Our target is a LAGLIDADG endonuclease from Fusarium, or possibly one domain of it: MTDFWQARVYDQRNLKGSHEDVHGYKCGNVGSSKFKVNSIHLRSKTFCYLYQKKDCKGSRIYVSRDVNDLHLDTVNSVLCVNNPN

And here is our starting minibinder, 72 residues long: NSYNDLSLAEQIAMMSEVLKNFERFLKRLTKAIKKEKSKKNRKKLKKEFAMYFAGYLALRKLKRDVRADLAQ

Folding the sequences together gives this model.
């Protein structure tokens, strides 16, 4: 069985440390008290919204490319979309 | 900053174009499902359709949310 991932969030800057995958074309909850999102890697033709709260609620930030240092207080959920073009 | 390079209006326009691509892709999947003779392959195509359709609905809602932000 093959899983599809759209983006990876990392707990350190520069795409380092532990990571959590975002997949499924749906809201994915990320992070915990032990995992603070600090960088993100996107698959090609993918864009994402990073949300302050779980379940894609609250304030959100648009990203369309890798970000080595997000400078965000909290990221608790992510919604990613691949452009099928 | 480097990762927020689109205004809200530009994001809405981009999402409109992506939604058109989803619609076109979903139409192609519907045709492929109708033509597919293998039961196994047809089931795989239906799963793919369901995934992209859920993404399409999520993107429609996201566009509405960004429009609401722009209106404020």
């Amino acid at each position: 069985m093959t899983d599809f991932w759209q983006a990876r969030v990392y707990d350190q800057r520069n795409l380092k440390g532990s990571h959590e995958d975002v997949h499924g074309y749906k809201c994915g909850n990320v992070g915990s008290s032990k995992f603070k999102v600090n960088s993100i890697h996107l698959r090609s033709k993918t864009f994402c919204y990073l949300y302050q709260k779980k379940d894609c609620k609250g304030s959100r930030i648009y990203v369309s490319r890798d970000v080595n240092d997000l400078h965000l207080d909290t990221v608790n959920s992510v919604l990613c979309v691949n452009n099928p073009n | 900053n480097s990762y927020n390079d689109l205004s809200l209006a530009e994001q809405i326009a981009m999402m409109s174009e992506v939604l058109k691509n989803f619609e076109r892709f979903l139409k192609r999947l519907t045709k492929a499902i109708k033509k597919e003779k293998s039961k196994k392959n047809r089931k795989k195509l239906k799963k793919e359709f369901a995934m992209y359709f859920a993404g399409y609905l999520a993107l429609r809602k996201l566009k509405r949310d960004v429009r609401a932000d722009l209106a404020q």

The site is a stretch of target strands carrying F47, Y49, R60, Y62 and V81, flanked by loops bearing Y25, R65, N83 and P84. The binder lays two helices across it, while its N-terminal loop reaches target I61, V63, V67 and L70. Every structure and outcome you will meet is a computational prediction, and none comes from an assay. Each design makes a few substitutions in the incumbent, the best binder so far, and replaces it only by ranking better.

We begin with N1S/N4S/L59V. In the binder's loop, N1 has no lasting contact and N4 grazes target Y62; on helix 2, L59 rests against target F47 and V81. The design ranks better and becomes the incumbent. S4 now sits against target Y62, S1 brushes target I61, and V59 keeps only target V81. Smaller side chains may let the binder settle more comfortably, though we cannot credit any one.

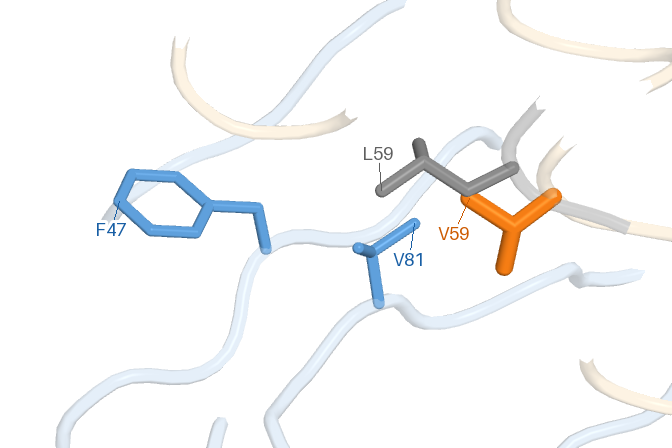
L59V beside target F47 and V81, with the old side chain gray, the new one orange and target residues blue. Each close-up shows one of several predicted models, with close polar atoms joined by dashes; the text follows the consensus of the predictions, so the two can differ.

Now take Q11M/Y52F/D65E. Q11, on helix 1, hydrogen-bonds to target Y49 and touches Y62. On helix 2, Y52 meets target Y25 and P84, and D65 makes a backbone hydrogen bond to target R60. Predicted affinity falls sharply. M11 lies against target F47 and Y62, F52 keeps the same partners, and E65 forms a salt bridge with target R60. Methionine cannot replace glutamine's bond to target Y49, which makes it a plausible culprit.

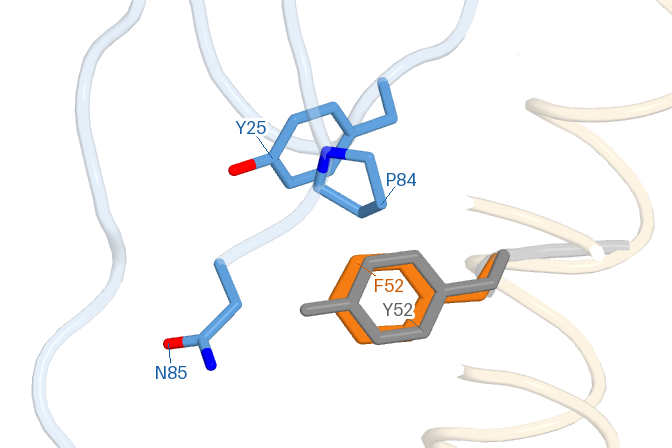
Y52F with target Y25, P84 and N85.

What about S4A/L6I/K44Q? Loop residues S4 and L6 both lean on target Y62, while K44 on helix 2 has no regular partner. The ranking is essentially unchanged, so the incumbent stays. I6 preserves the contact, A4 loosens it, and Q44 remains unengaged. The loop apparently tolerates these conservative changes.

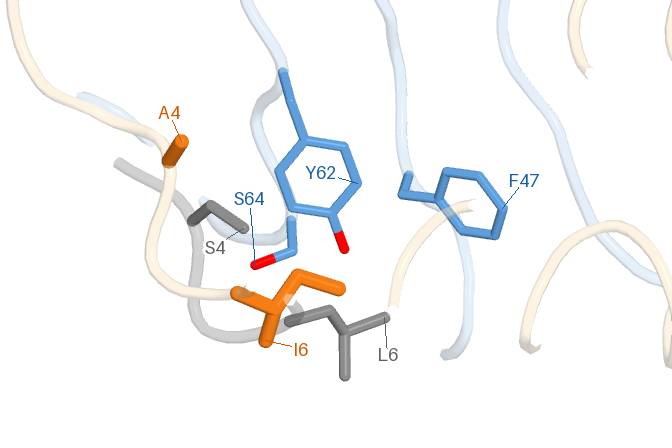
L6I/S4A with target F47, Y62 and S64.

Next comes Y3H/S4D/F22N. Y3 nestles among target I61, V63 and V67 and hydrogen-bonds to the backbone of target L70. S4 touches target Y62, and F22 on helix 1 meets target Y25 and P84. The modelled interface deteriorates badly. Neither H3 nor N22 holds a contact, D4 only skims the surface, and binder N21 loses its bond to target N83. Giving up large aromatics for smaller polar residues probably loosens both ends of the interface.

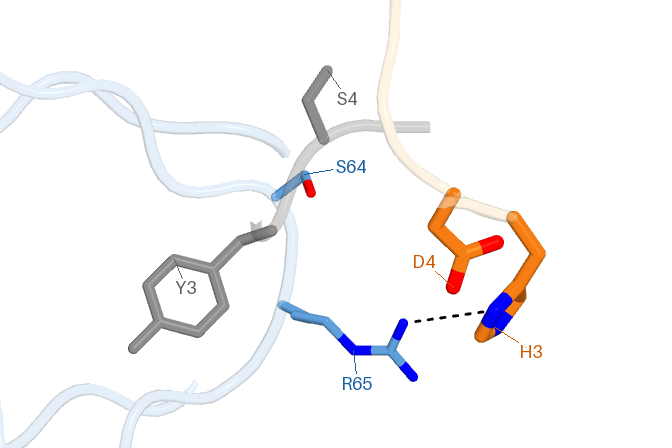
Y3H/S4D near target S64 and R65, with the old binder laid onto the new pose.

Consider F25V/D65E. Binder F25, on helix 1, contacts target P84 and N85, and D65 has its backbone bond to target R60. The predicted effect is positive, and we carry both substitutions forward. V25 still reaches target P84. E65 keeps the backbone bond, adds a salt bridge to target R60 and hydrogen-bonds to target Y51. Glutamate's extra reach may help, but it also appeared in a much poorer design, and the smaller V25 could matter too.

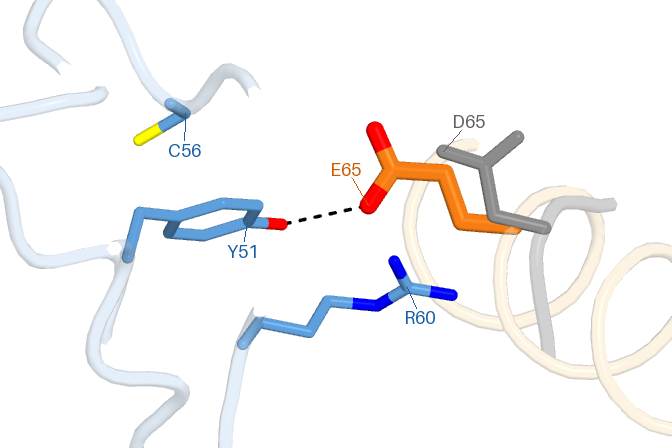
D65E with target Y51, C56 and R60.

A58L/L62H/D69W all lie on helix 2. A58 sits lightly by target Y25, L79 and V81, L62 presses on target Y49 and L79, and D69 pairs with target R60. This design ranks far worse. It cannot be placed reliably on the target, so we have no new contacts to read. Crowding, a polar ring in a hydrophobic patch and a missing salt bridge are all possible causes.

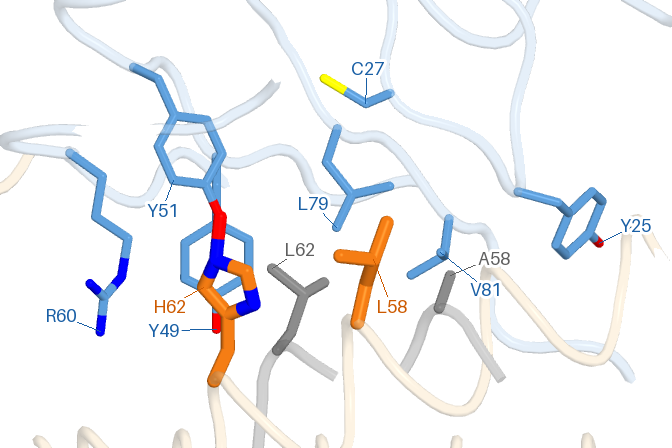
L62H/A58L with target residues including Y25, Y49, L79 and V81.

Turn to Y52H/E65L. Y52 now rests on target P84, and E65 engages target Y51 and R60. Predicted affinity holds about level, and we keep the incumbent. H52 scarcely reaches target P84, while L65 retains only the backbone bond to target R60. This suggests that the glutamate's salt bridge is dispensable, unless something compensates, such as binder M51's new contact with target T2.

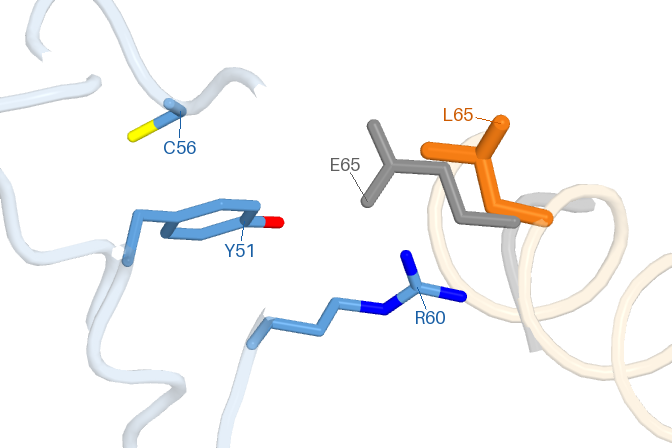
E65L with target Y51, C56 and R60.

In V18S/G55T, the helix 1 valine lies against target F47 and N83, and the helix 2 glycine just brushes target Y25. The predicted effect is strongly negative. S18 hydrogen-bonds to the backbone of target N82, and T55 to that of target Y25, but binder M14, F22 and Y52 each lose packing. New hydrogen bonds must pay for the water they displace, and these probably cannot make up for the disturbed hydrophobic fit.

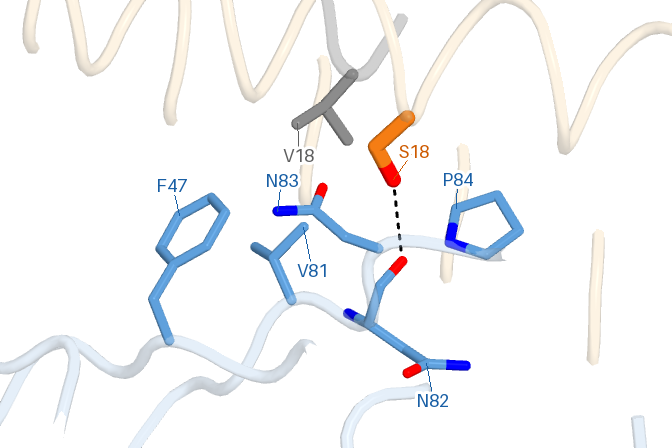
V18S with target F47, V81, N82, N83 and P84.

Try M14Q/E65Y. M14, on helix 1, spans target F47 and Y62, and E65 bonds to target Y51 and R60. We get a large fall in predicted affinity. Q14 still touches target F47 and hydrogen-bonds to Y62, Y65 hardly reaches target R60, and binder V18 and F22 shed contacts. Since leucine was tolerated at binder position 65, I suspect the polar amide between aromatic rings, although tyrosine's bulk may contribute.

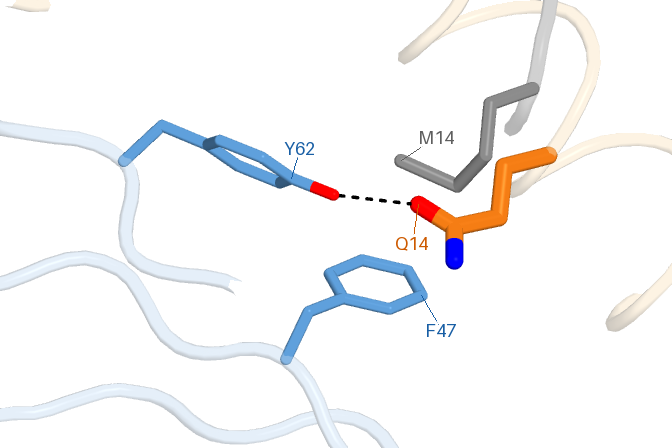
M14Q with target F47 and Y62.

That brings us to S2K/A54R/K61F. S2, in the loop, has no stable partner. On helix 2, A54 grazes target G24 and Y25, and K61 grazes target Y51, C56 and L79. The modelled interface improves, giving us a new incumbent. K2 forms a salt bridge with target D73, R54 bonds to the backbone of target G24, and F61 covers target L79. Binder Y3 also moves its hydrogen bond from target L70 to D73. Each substitution gives a loosely engaged position a chemically suitable partner, so any of them could contribute.

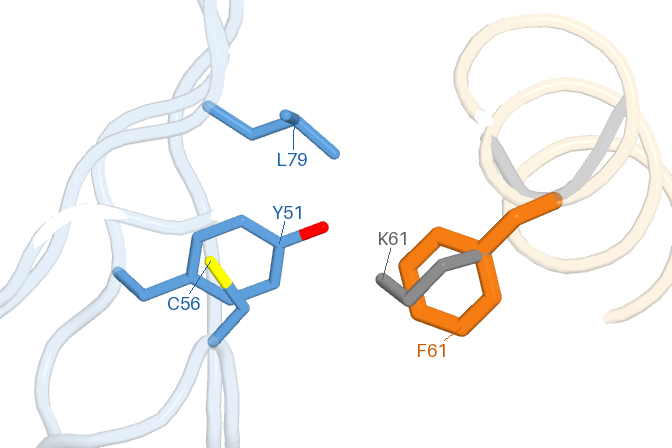
K61F with target Y51, C56 and L79.

Now Y3E/D5N/E65D. Y3 occupies its hydrophobic patch, nearby D5 pairs with target R65, and E65 holds target Y51 and R60. The design ranks worse. E3 leaves the patch, N5 finds no partner, D65 keeps just the backbone bond, and binder K2 loses target D73. A carboxylate is probably a poor replacement for a ring lying among nonpolar residues beside an aspartate, though the lost salt bridges may also count.

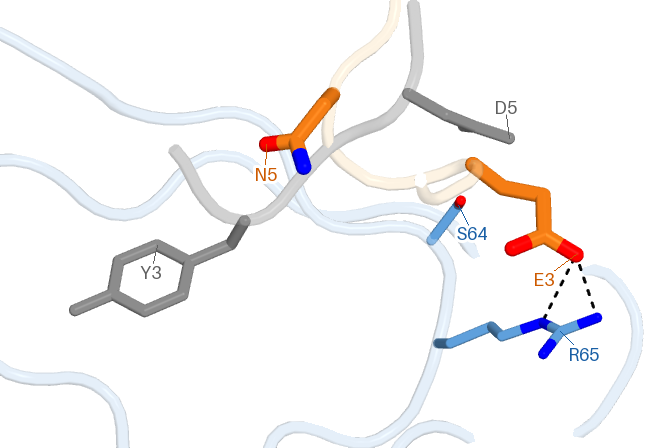
Y3E/D5N near target S64 and R65, with the old binder superimposed on the new pose.

With S1M/F22G/E65W, we change a serine bonded to the backbone of target Y62, a ring resting on target Y25, V81 and P84, and the glutamate beside target Y51 and R60. The ranking is much worse. No trustworthy binding arrangement emerges, so contacts cannot explain it. On general grounds, glycine removes packing surface and can destabilize a helix, and tryptophan may be too bulky.

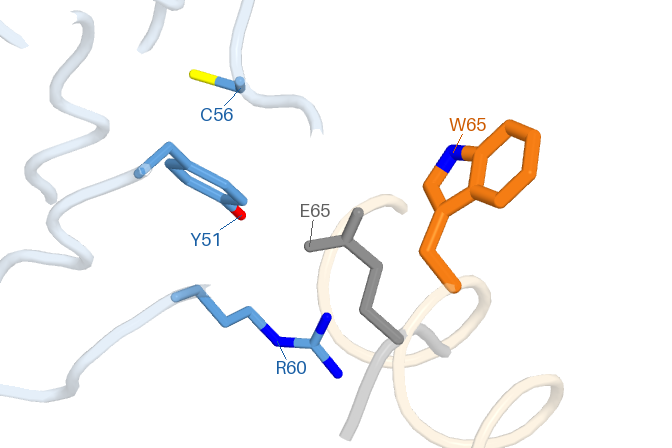
E65W with target Y51, C56 and R60.

How about K2R/Y3N/M14Y? K2 pairs with target D73, Y3 fills the patch beside it, and M14 contacts target F47 and Y62. Here the predicted effect is negative. R2 loses the pairing, N3 only skims target I61 and L72, and Y14 keeps target F47 while bonding to N83. Losing the ring at binder position 3 again looks costly, although it never changes alone.

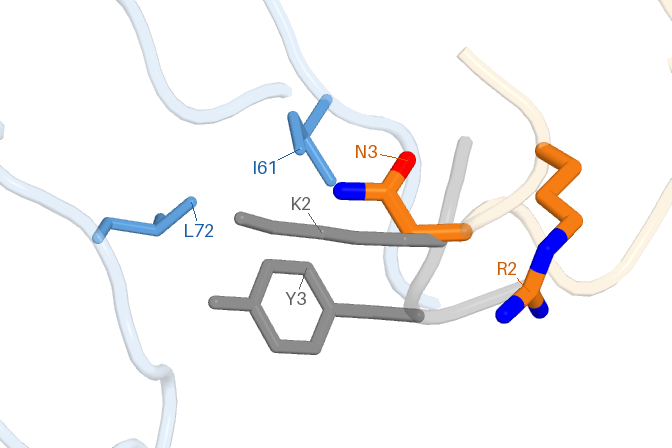
Y3N/K2R near target I61 and L72, with the old binder overlaid on the new pose.

Look at F22V/R54M/E65R. F22 spans target Y25, V81 and P84, R54 bonds to target G24, and E65 engages target Y51 and R60. The modelled interface deteriorates. V22 reaches only target P84, M54 and the new arginine make glancing contacts, and the binder's loop releases target D73. Valine is probably too small here, and target R60 may repel the added positive charge.

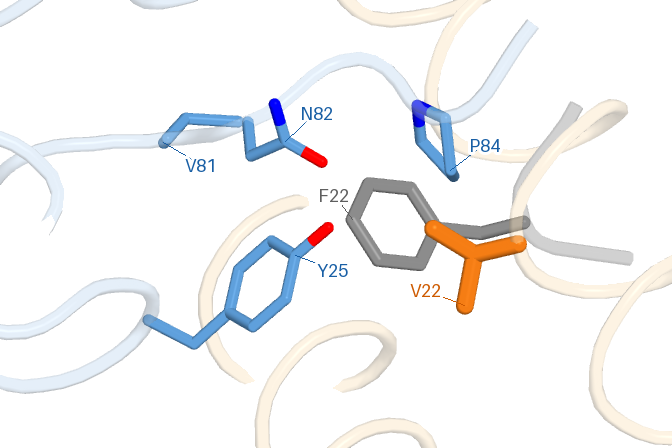
F22V with target Y25, V81, N82 and P84.

Then there is N21Y/R28K/Y52W. On helix 1, N21 hydrogen-bonds to target N83 and touches P84, while R28 has no settled contact; Y52 also touches target P84. Predicted affinity falls a long way. Y21 keeps target P84 but lacks the hydrogen bond, K28 stays free, and W52 shifts to target M1. The contacts with target D73 disappear too. Larger rings may fit poorly around the proline, and the asparagine's bond may be missed.

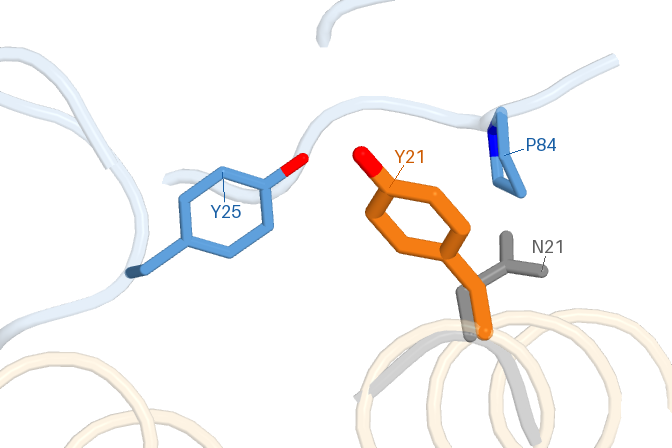
N21Y near target Y25 and P84, with the old binder laid onto the new pose.

Take M14I/V18R/E65K. M14 and V18 share target F47 and reach target Y62 and N83 respectively, while E65 holds target Y51 and R60. This one ranks far worse. I14 loses target Y62, R18 keeps its packing and adds bonds to the backbone of target K45 and N82, and K65 scarcely meets target R60. The loop again lets go of target D73. Charge in the hydrophobic centre, repulsion from target R60 and reduced packing are all plausible costs.

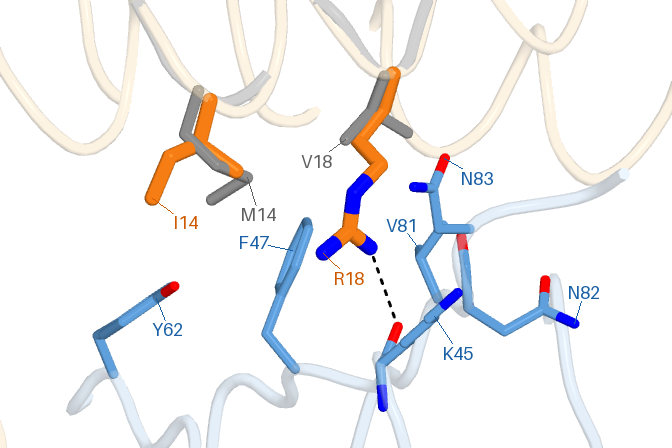
V18R/M14I with target residues including K45, F47, Y62 and N82.

The best design overall therefore carries N1S/S2K/N4S/F25V/A54R/L59V/K61F/D65E. It ranks far better than the start, and its interface is predicted with confidence.

Here is its sequence: SKYSDLSLAEQIAMMSEVLKNFERVLKRLTKAIKKEKSKKNRKKLKKEFAMYFRGYLAVRFLKREVRADLAQ

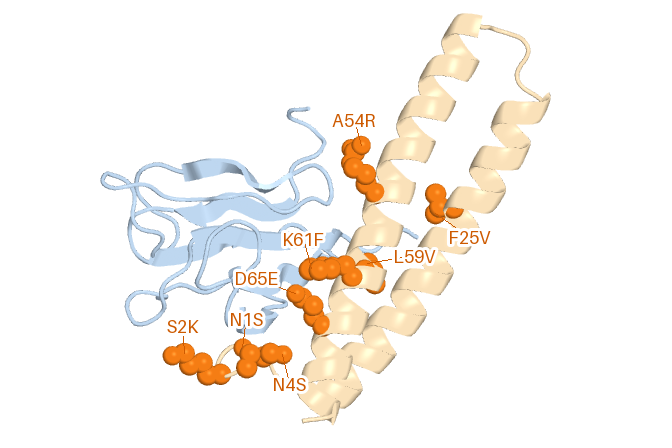
The whole final complex, with the target pale blue, the binder pale orange and side chains that differ from the start as orange spheres.

So what does this target want? The predictions favor an aromatic anchor at each end: binder Y3 against target I61, V63, V67 and L70, and binder F22 against target Y25, V81 and P84. Between them, they favor nonpolar M14 and V18 over target F47, with L62 on target Y49 and L79. The amides Q11 and N21 supply hydrogen bonds to target Y49 and N83. Because substitutions always came in groups, these individual roles are inferences.

Around that core, the favored binder matches charges, setting K2 against target D73, D5 against target R65, and E65 and D69 against target R60, although leucine also seems acceptable in place of E65. It has serines at positions 1 and 4, compact valines at 25 and 59, F61 over target L79, and R54 reaching the backbone of target G24.

The predictions argue against shrinking the anchors, putting polar or charged residues at binder positions 14 and 18, enlarging the side chains around target P84, and facing target R60 with a positive charge or a bulky ring. They also discourage trading established hydrophobic packing for extra hydrogen bonds.